Designing a nanobody against a ParE-like toxin

A tyrosine sits on a strand of our target, its aromatic ring flanked in the sequence by glutamates and isoleucines. The target is a type II toxin-antitoxin system ParE-like toxin domain-containing protein from Methanomicrobia, and the binder is a 120-residue nanobody. Every structure and binding effect here is predicted by computer, not measured in a laboratory.

Target sequence: MIFSRTTMFELKFHPAVKKDLKKIGKSVAREIKDKHFRNIKENPSTSENLSHMFKGLKSYHFKSGTVEYRIIHEIYECENIVIVLLIGKRENLYSKLKRRID

Starting nanobody: QVQLQESGGGLVQPGGSLRLSCAASGFTSRRQVLSWVRQAPGEGREWVSSILRFVDDAYYADSVKGRFTIARDNVKNTLYLLMDSLKSDDTAVYYCARNRGLRTLAGQSWGQGTQVTVSS

Modelled complex:
């Protein structure tokens, strides 16, 4: 069943995401906080589905300059919560994610 | 697979307290939500409380807010429900469950349950 939403989702963060944001750098971290977290909060279901061992997780894609980034998250629809699990560049994403959630 | 076994129930007077335990055999996946549900005689199952694993956020049914506390011990693989200010309406068999959502009865795995009886 699909319900109309009148409020944005609340974001919550895996403890390691603070370090993810530091590694990315101030400029991209600000872009994430000002734009991409808002986009996820408004409509997290439009992020790309992950498959195989990561089934049930979502990947929000964006590009800053020439670099491609991913924000991996999990939606708790009934609770109106999205948990952000991992933020990073496209490279080596699967190995980082496996360590993060296993 | 995770196996769930509840314990700690008993007979208690109104206003009393109990601590329920749920032992999980095997390693709980980091993605699982752990919950307490209850079933009073002749009624359907009612969601009571859930705890998220990554952020340790806890959620409660309105009927138990402020009286019940859910807690998780990852070292012992044990889920707890601390129940204070118990009322006769809390009489039920309490089950722990695992699922992928909060506030939901769908897709849950159940233990055998533990009886809580609140009577004067």
């Amino acid at each position: 069943m699909i319900f109309s939403r009148t409020t944005m989702f609340e974001l919550k963060f895996h403890p390691a995401v603070k370090k993810d944001l530091k590694k990315i750098g101030k400029s991209v971290a600000r872009e994430i906080k000002d734009k991409h977290f808002r986009n996820i909060k408004e409509n997290p279901s439009t992020s790309e589905n992950l498959s195989h061992m990561f089934k049930g997780l979502k990947s929000y894609h964006f590009k800053s300059g020439t670099v491609e980034y991913r924000i991996i998250h999990e939606i708790y629809e009934c609770e109106n919560i999205v948990i952000v699990l991992l933020i990073g560049k496209r490279e080596n994403l699967y190995s980082k994610l496996k360590r993060r959630i296993d | 697979q995770v196996q769930l076994q509840e314990s700690g129930g008993g007979l208690v007077q109104p206003g009393g307290s109990l601590r329920l335990s749920c032992a999980a055999s095997g390693f709980t996946s980091r993605r699982q939500v752990l919950s307490w549900v209850r079933q009073a005689p002749g009624e359907g199952r009612e969601w009571v409380s859930s705890i998220l694993r990554f952020v340790d956020d806890a959620y409660y049914a309105d009927s138990v807010k402020g009286r019940f506390t859910i807690a998780r011990d990852n070292v012992k693989n044990t889920l707890y429900l601390l129940m204070d200010s118990l009322k006769s309406d809390d009489t039920a068999v309490y089950y722990c469950a695992r699922n992928r959502g909060l506030r939901t009865l769908a897709g849950q795995s159940w233990g055998q349950g533990t009886q809580v009886t609140v009577s004067s």

Numbering runs sequentially along each chain, not by an antibody scheme. Each candidate is compared with the reference, the best design so far.

Is the combination R30G, V33I, F54R and D57R bad news for binding? Yes, predicted binding weakens. In the reference, binder Arg30 rests against target Ile101 and Asp102, Val33 against target Tyr76, and Phe54 against target His14, Leu85 and Ile101, while binder Asp57 forms a salt bridge with target Lys12. The candidate has no reliable placement. Putting charge on a largely nonpolar patch and arginine beside a lysine could both hurt, but neither is tested alone.

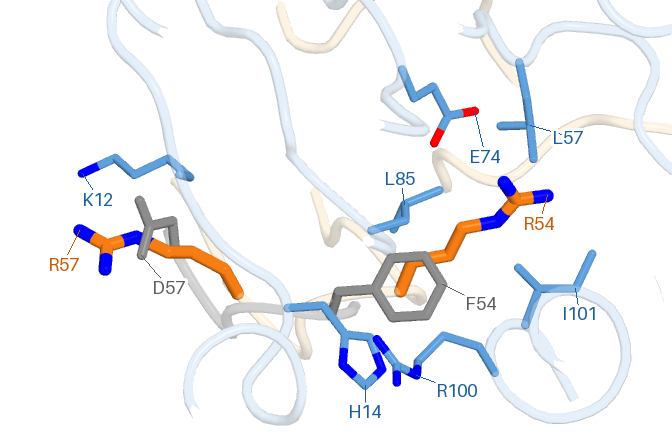
F54R and D57R near target Lys12, His14, Leu85 and Ile101, with old side chains gray, new ones orange and target residues blue. In every panel, a dashed line is a polar contact in that particular model; some don't hold up in repeat predictions, and the text doesn't count them.

What's the verdict on R31G with Y59D? Unfavourable, with weaker predicted binding. Binder Arg31, in CDR1, pairs with target Glu74, touches Leu57 and hydrogen-bonds to the Lys55 backbone. Binder Tyr59, in CDR2, lies against target Ile81. No dependable complex emerges, plausibly because glycine cannot replace those contacts and aspartate suits an isoleucine poorly.

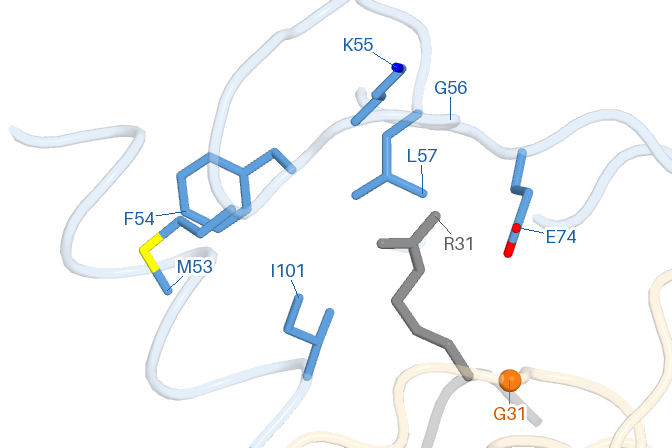
R31G near target Lys55, Leu57 and Glu74.

Can you tell me whether V33W with L102R improves or worsens binding? It is predicted to worsen it. Binder Val33 meets target Tyr76, and Leu102, in CDR3, meets target Glu79. Arginine might seem a natural partner for glutamate, yet the candidate cannot be placed with confidence. Tryptophan may be too bulky beside the tyrosine.

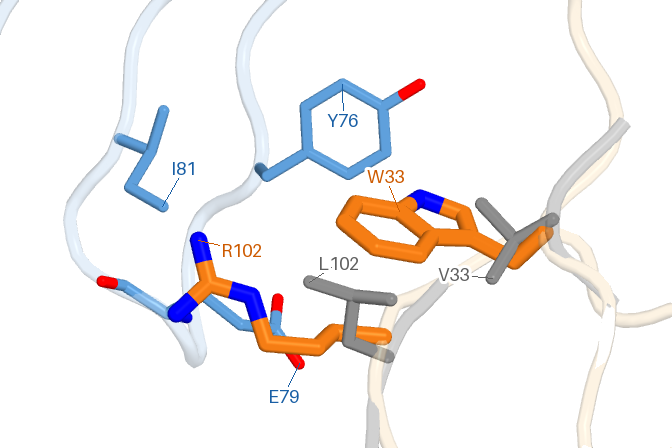
L102R and V33W laid onto the earlier design's pose, near target Tyr76, Glu79 and Ile81.

If we make L52F and V55I, do we lose affinity? No, we are predicted to gain it. In CDR2, Phe52 keeps the leucine's contacts with target Tyr76 and Ile83 and adds Ile81. Binder Ile55 settles against target Lys12 and Ile83, which valine only grazes. The larger nonpolar side chains probably cover these strands more fully.

Elsewhere, binder Arg30 and Arg53 gain hydrogen bonds to the backbones of target Met53 and Ile101, respectively. Binder Arg30 leaves target Asp102, Arg31 loses its bond to target Lys55, and Phe54 leaves target Leu85. Both mutations carry forward.

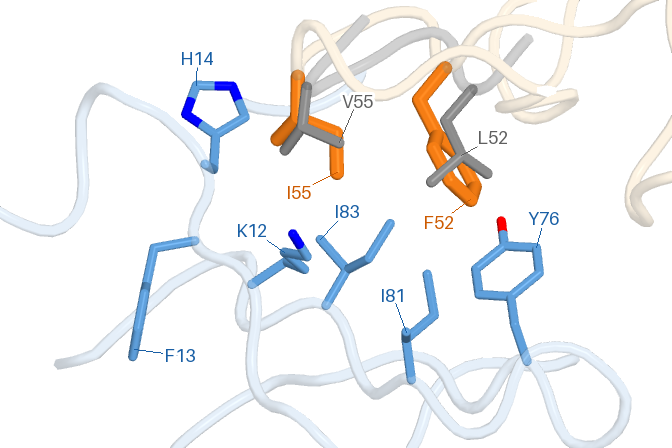
L52F and V55I near target Lys12, Tyr76, Ile81 and Ile83.

Assuming the N99T candidate were built, would it beat the reference? Probably not; they are predicted to be about even. Neither asparagine nor threonine at this CDR3 position holds a steady contact with the target, and the reference stands.

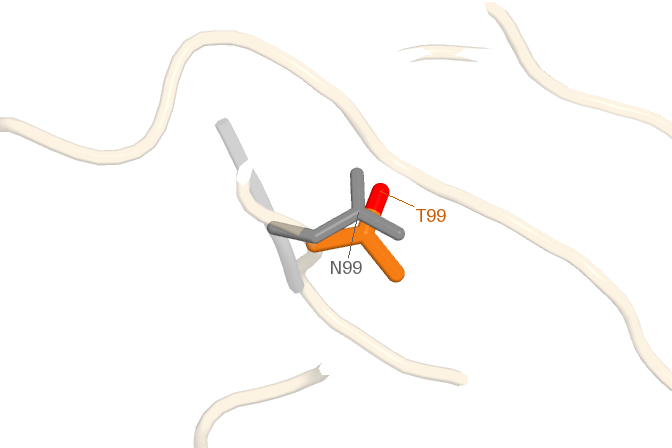
N99T, with no target residue close enough to draw.

Should we expect R100Y to leave binding intact, or change it? Expect it to stay about intact. Binder Arg100 hydrogen-bonds to the backbone of target Lys55, whereas tyrosine only brushes target Glu74 and Tyr76. That bond appears dispensable, but the mutation is not adopted.

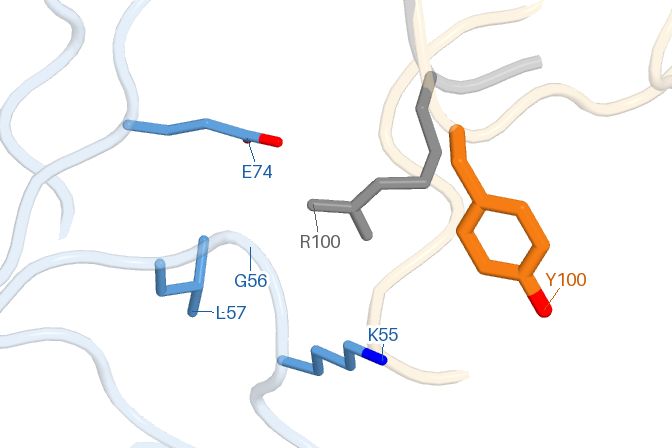
R100Y near target Lys55, Leu57 and Glu74.

May I ask whether I55Y is bad news? Yes, computed binding is weaker. Binder Ile55 fits against target Lys12 and Ile83, and with tyrosine there is no trustworthy bound arrangement. A spot that accepts valine and isoleucine may lack room for a long ring with a polar tip.

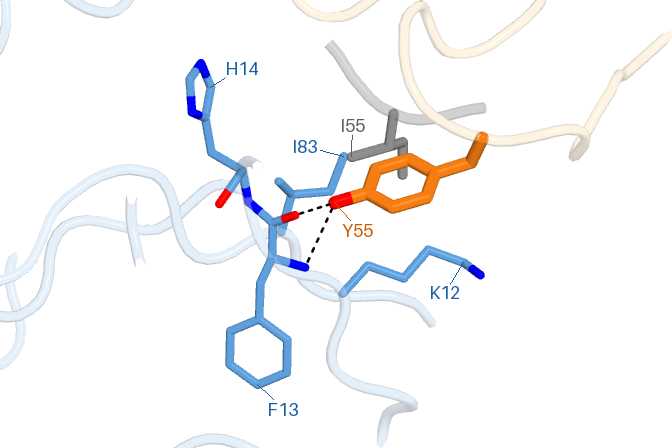
I55Y near target Lys12, Phe13, His14 and Ile83.

What's the verdict on F52R? Strongly unfavourable, with far weaker predicted binding. Binder Phe52 covers target Tyr76, Ile81 and Ile83, while the arginine candidate finds no convincing position. This patch accommodates leucine or phenylalanine, so the likely cost is burying a charge against nonpolar side chains.

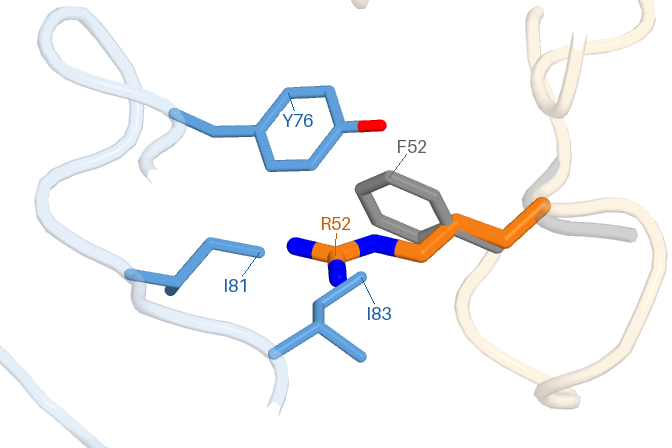
F52R laid onto the earlier design's pose, near target Tyr76, Ile81 and Ile83.

Can you tell me whether R31S with L102P improves or worsens binding? It improves predicted binding. By now binder Arg31 has no lasting target contact, and serine makes none either. Binder Pro102 keeps the leucine's contact with target Glu79 and adds Tyr76. Proline often sits well against aromatic rings and may stiffen CDR3, though its share of the gain is not isolated. Both mutations join the reference, although binder Asp57 packs less closely against target Lys12.

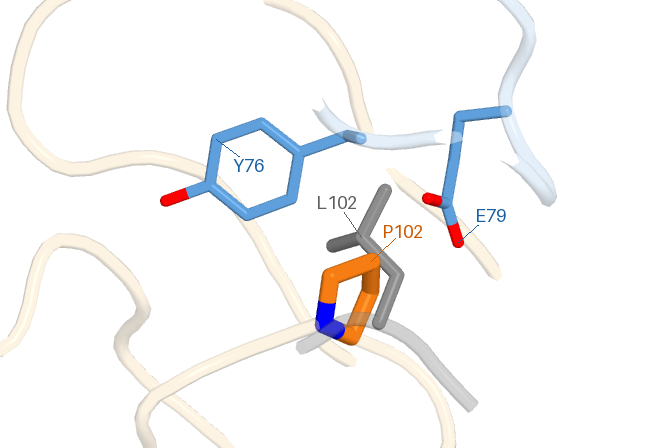
L102P near target Tyr76 and Glu79.

If we make D57Q, do we lose affinity? No, modelled affinity is roughly kept. Binder Asp57 forms a salt bridge with target Lys12, which glutamine scarcely reaches. The pair may be worth little because water competes for both charges. The reference keeps its aspartate.

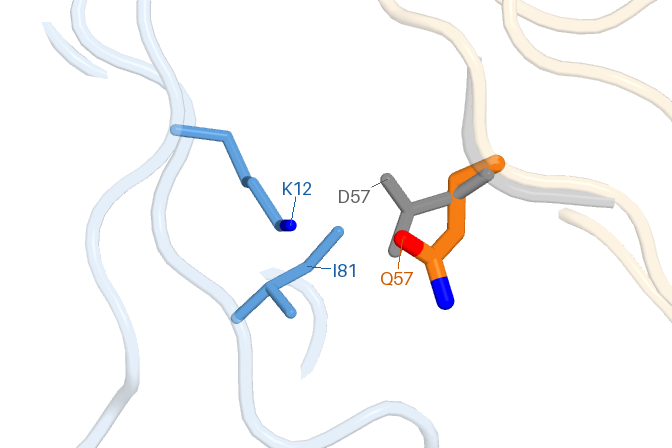
D57Q near target Lys12 and Ile81.

Assuming N99T were built on the present reference, would it bind better? Most likely, yes, says the prediction, and it is kept. Binder position 99 still has no stable contact with the target, but binder Val33 regains its packing against target Tyr76. Threonine may shape CDR3 indirectly, in a way that helps only once R31S and L102P are present.

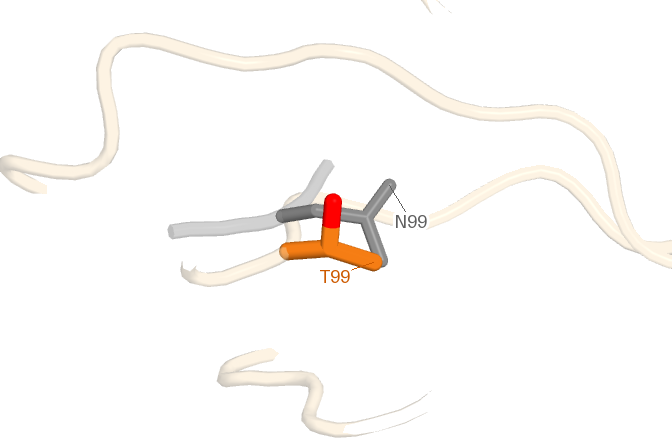
N99T, with no target residue within drawing range.

Should we expect F54L with R103T to leave binding intact, or change it? Expect a change for the worse. Binder Leu54 keeps target Ile101 but loses the ring's contact with His14, and Thr103 gives up the arginine's salt bridge to target Glu79. Either loss could matter. Binder Ser31 gains a hydrogen bond to target Glu74, and Asp57 closes in on target Lys12, apparently without compensating.

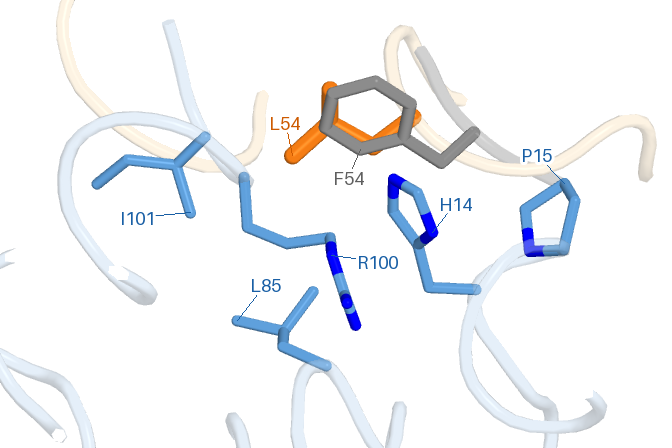
F54L near target His14, Leu85 and Ile101.

Is Q32Y with R100K bad news for the binder? Yes, predicted binding falls. Binder Gln32 skims target Glu74, Tyr76, Leu85 and Ile101, while tyrosine skims only Tyr76. Binder position 100 brushes that same ring as either arginine or lysine. Binder Phe54 and Asp57 even gain packing on target Leu85 and Lys12, respectively, so the contacts do not readily explain the decline.

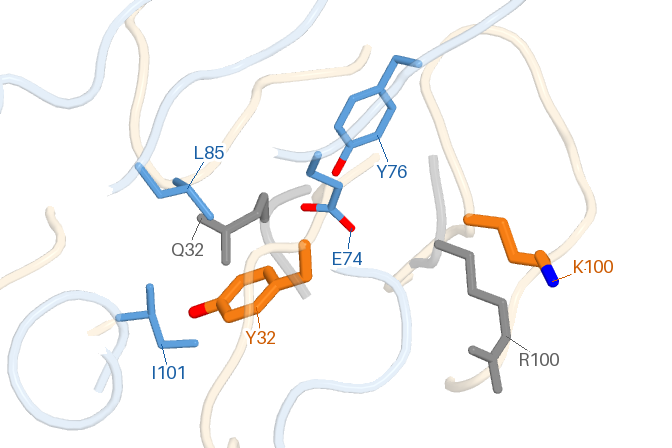
Q32Y and R100K near target Glu74, Tyr76, Leu85 and Ile101.

What's the verdict on T28L with F54K? Very unfavourable: computed binding is far weaker. Binder position 28 loses a faint contact with target Asp102. Binder Lys54 still meets target His14 and adds a hydrogen bond to the Asp102 backbone, but abandons Ile101; binder Asp57 gains packing on target Lys12. A polar bond is probably a poor trade for the ring's nonpolar contact, though T28L may contribute.

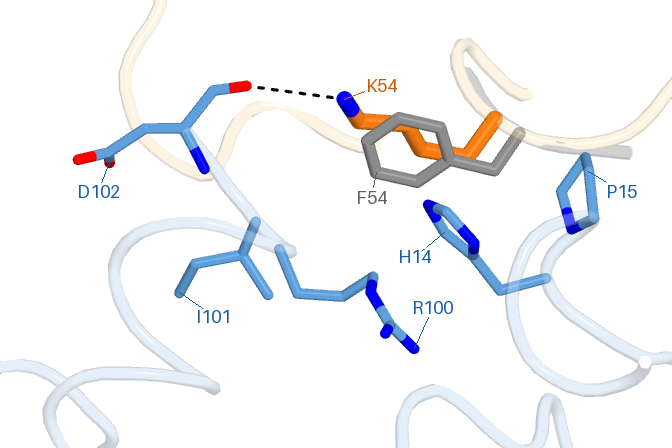
F54K near target His14, Ile101 and Asp102.

Can you tell me whether S29L, V33Y, R53K and G101W together improve or worsen binding? They greatly worsen it in the prediction. In the reference, binder Ser29 has no regular partner, Val33 lies against target Tyr76, Gly101 grazes that ring, and Arg53 hydrogen-bonds to the backbone of target Ile101. The candidate yields no credible complex. Two large aromatics may crowd the target tyrosine, but no single mutation can be blamed.

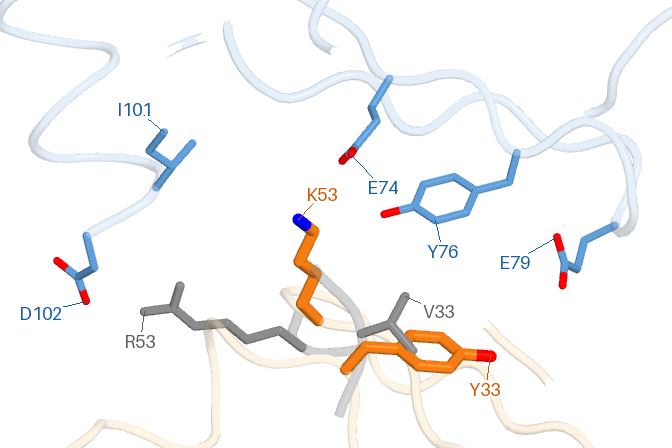
R53K and V33Y near target Glu74, Tyr76 and Ile101.

If we make S29V, R30Y, G101R and Q108D, do we lose affinity? No, predicted affinity rises, and all four are kept. Binder Arg30, by now bonded to target Glu74 and the Lys55 backbone, becomes a tyrosine that just reaches target His14 and Pro15. Binder Arg101 lightly touches target Cys78 and Glu79 as well as Tyr76, while binder positions 29 and 108 remain without steady contacts.

The nanobody also shifts. Its Arg53 trades the backbone of target Ile101 for a salt bridge with Glu74, its Phe52 adds target Glu79, and its Phe54 regains target Leu85. The gain may come from this reseating, with no one mutation singled out.

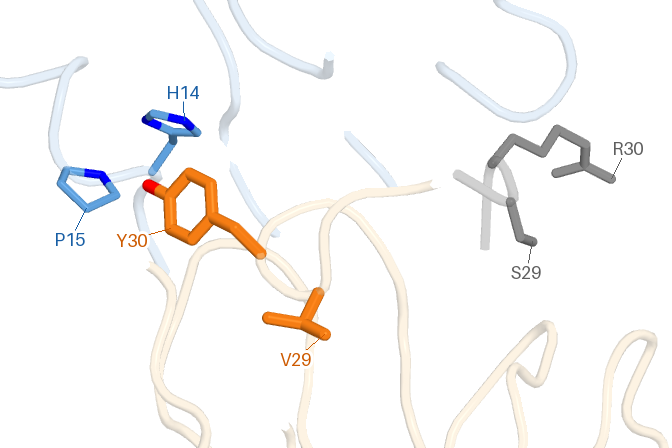
R30Y and S29V near target His14 and Pro15, with the old binder laid onto the new pose.

This candidate is the best overall, predicted to bind far better than the start and with a confidently modelled interface. It carries S29V, R30Y, R31S, L52F, V55I, N99T, G101R, L102P and Q108D.

Final nanobody: QVQLQESGGGLVQPGGSLRLSCAASGFTVYSQVLSWVRQAPGEGREWVSSIFRFIDDAYYADSVKGRFTIARDNVKNTLYLLMDSLKSDDTAVYYCARTRRPRTLAGDSWGQGTQVTVSS

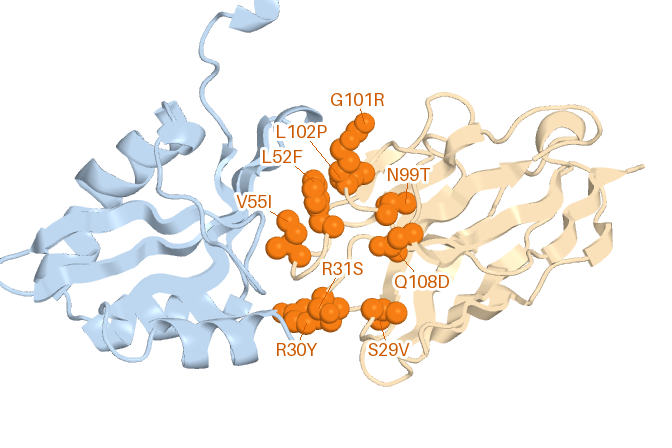
The final complex, target pale blue and binder pale orange, with side chains that differ from the start as orange spheres.

So what does this target want? The predictions favor a nonpolar CDR2 core: Phe52 over target Tyr76, Ile81 and Ile83, Phe54 over target His14, Leu85 and Ile101, and an aliphatic Ile55 against target Lys12 and Ile83. The binder's compact Val33 and Pro102 flank target Tyr76. Around them, binder Tyr59 meets target Glu79, Arg53 pairs with target Glu74, and Asp57 pairs with target Lys12, though that last charge looks optional.

The predictions disfavor arginine at binder position 52 and tyrosine at 55. Less certainly, since those mutations come in groups, they argue against replacing binder Phe54 or enlarging Val33. They also favor retesting a neutral mutation such as N99T once the surrounding loops have changed.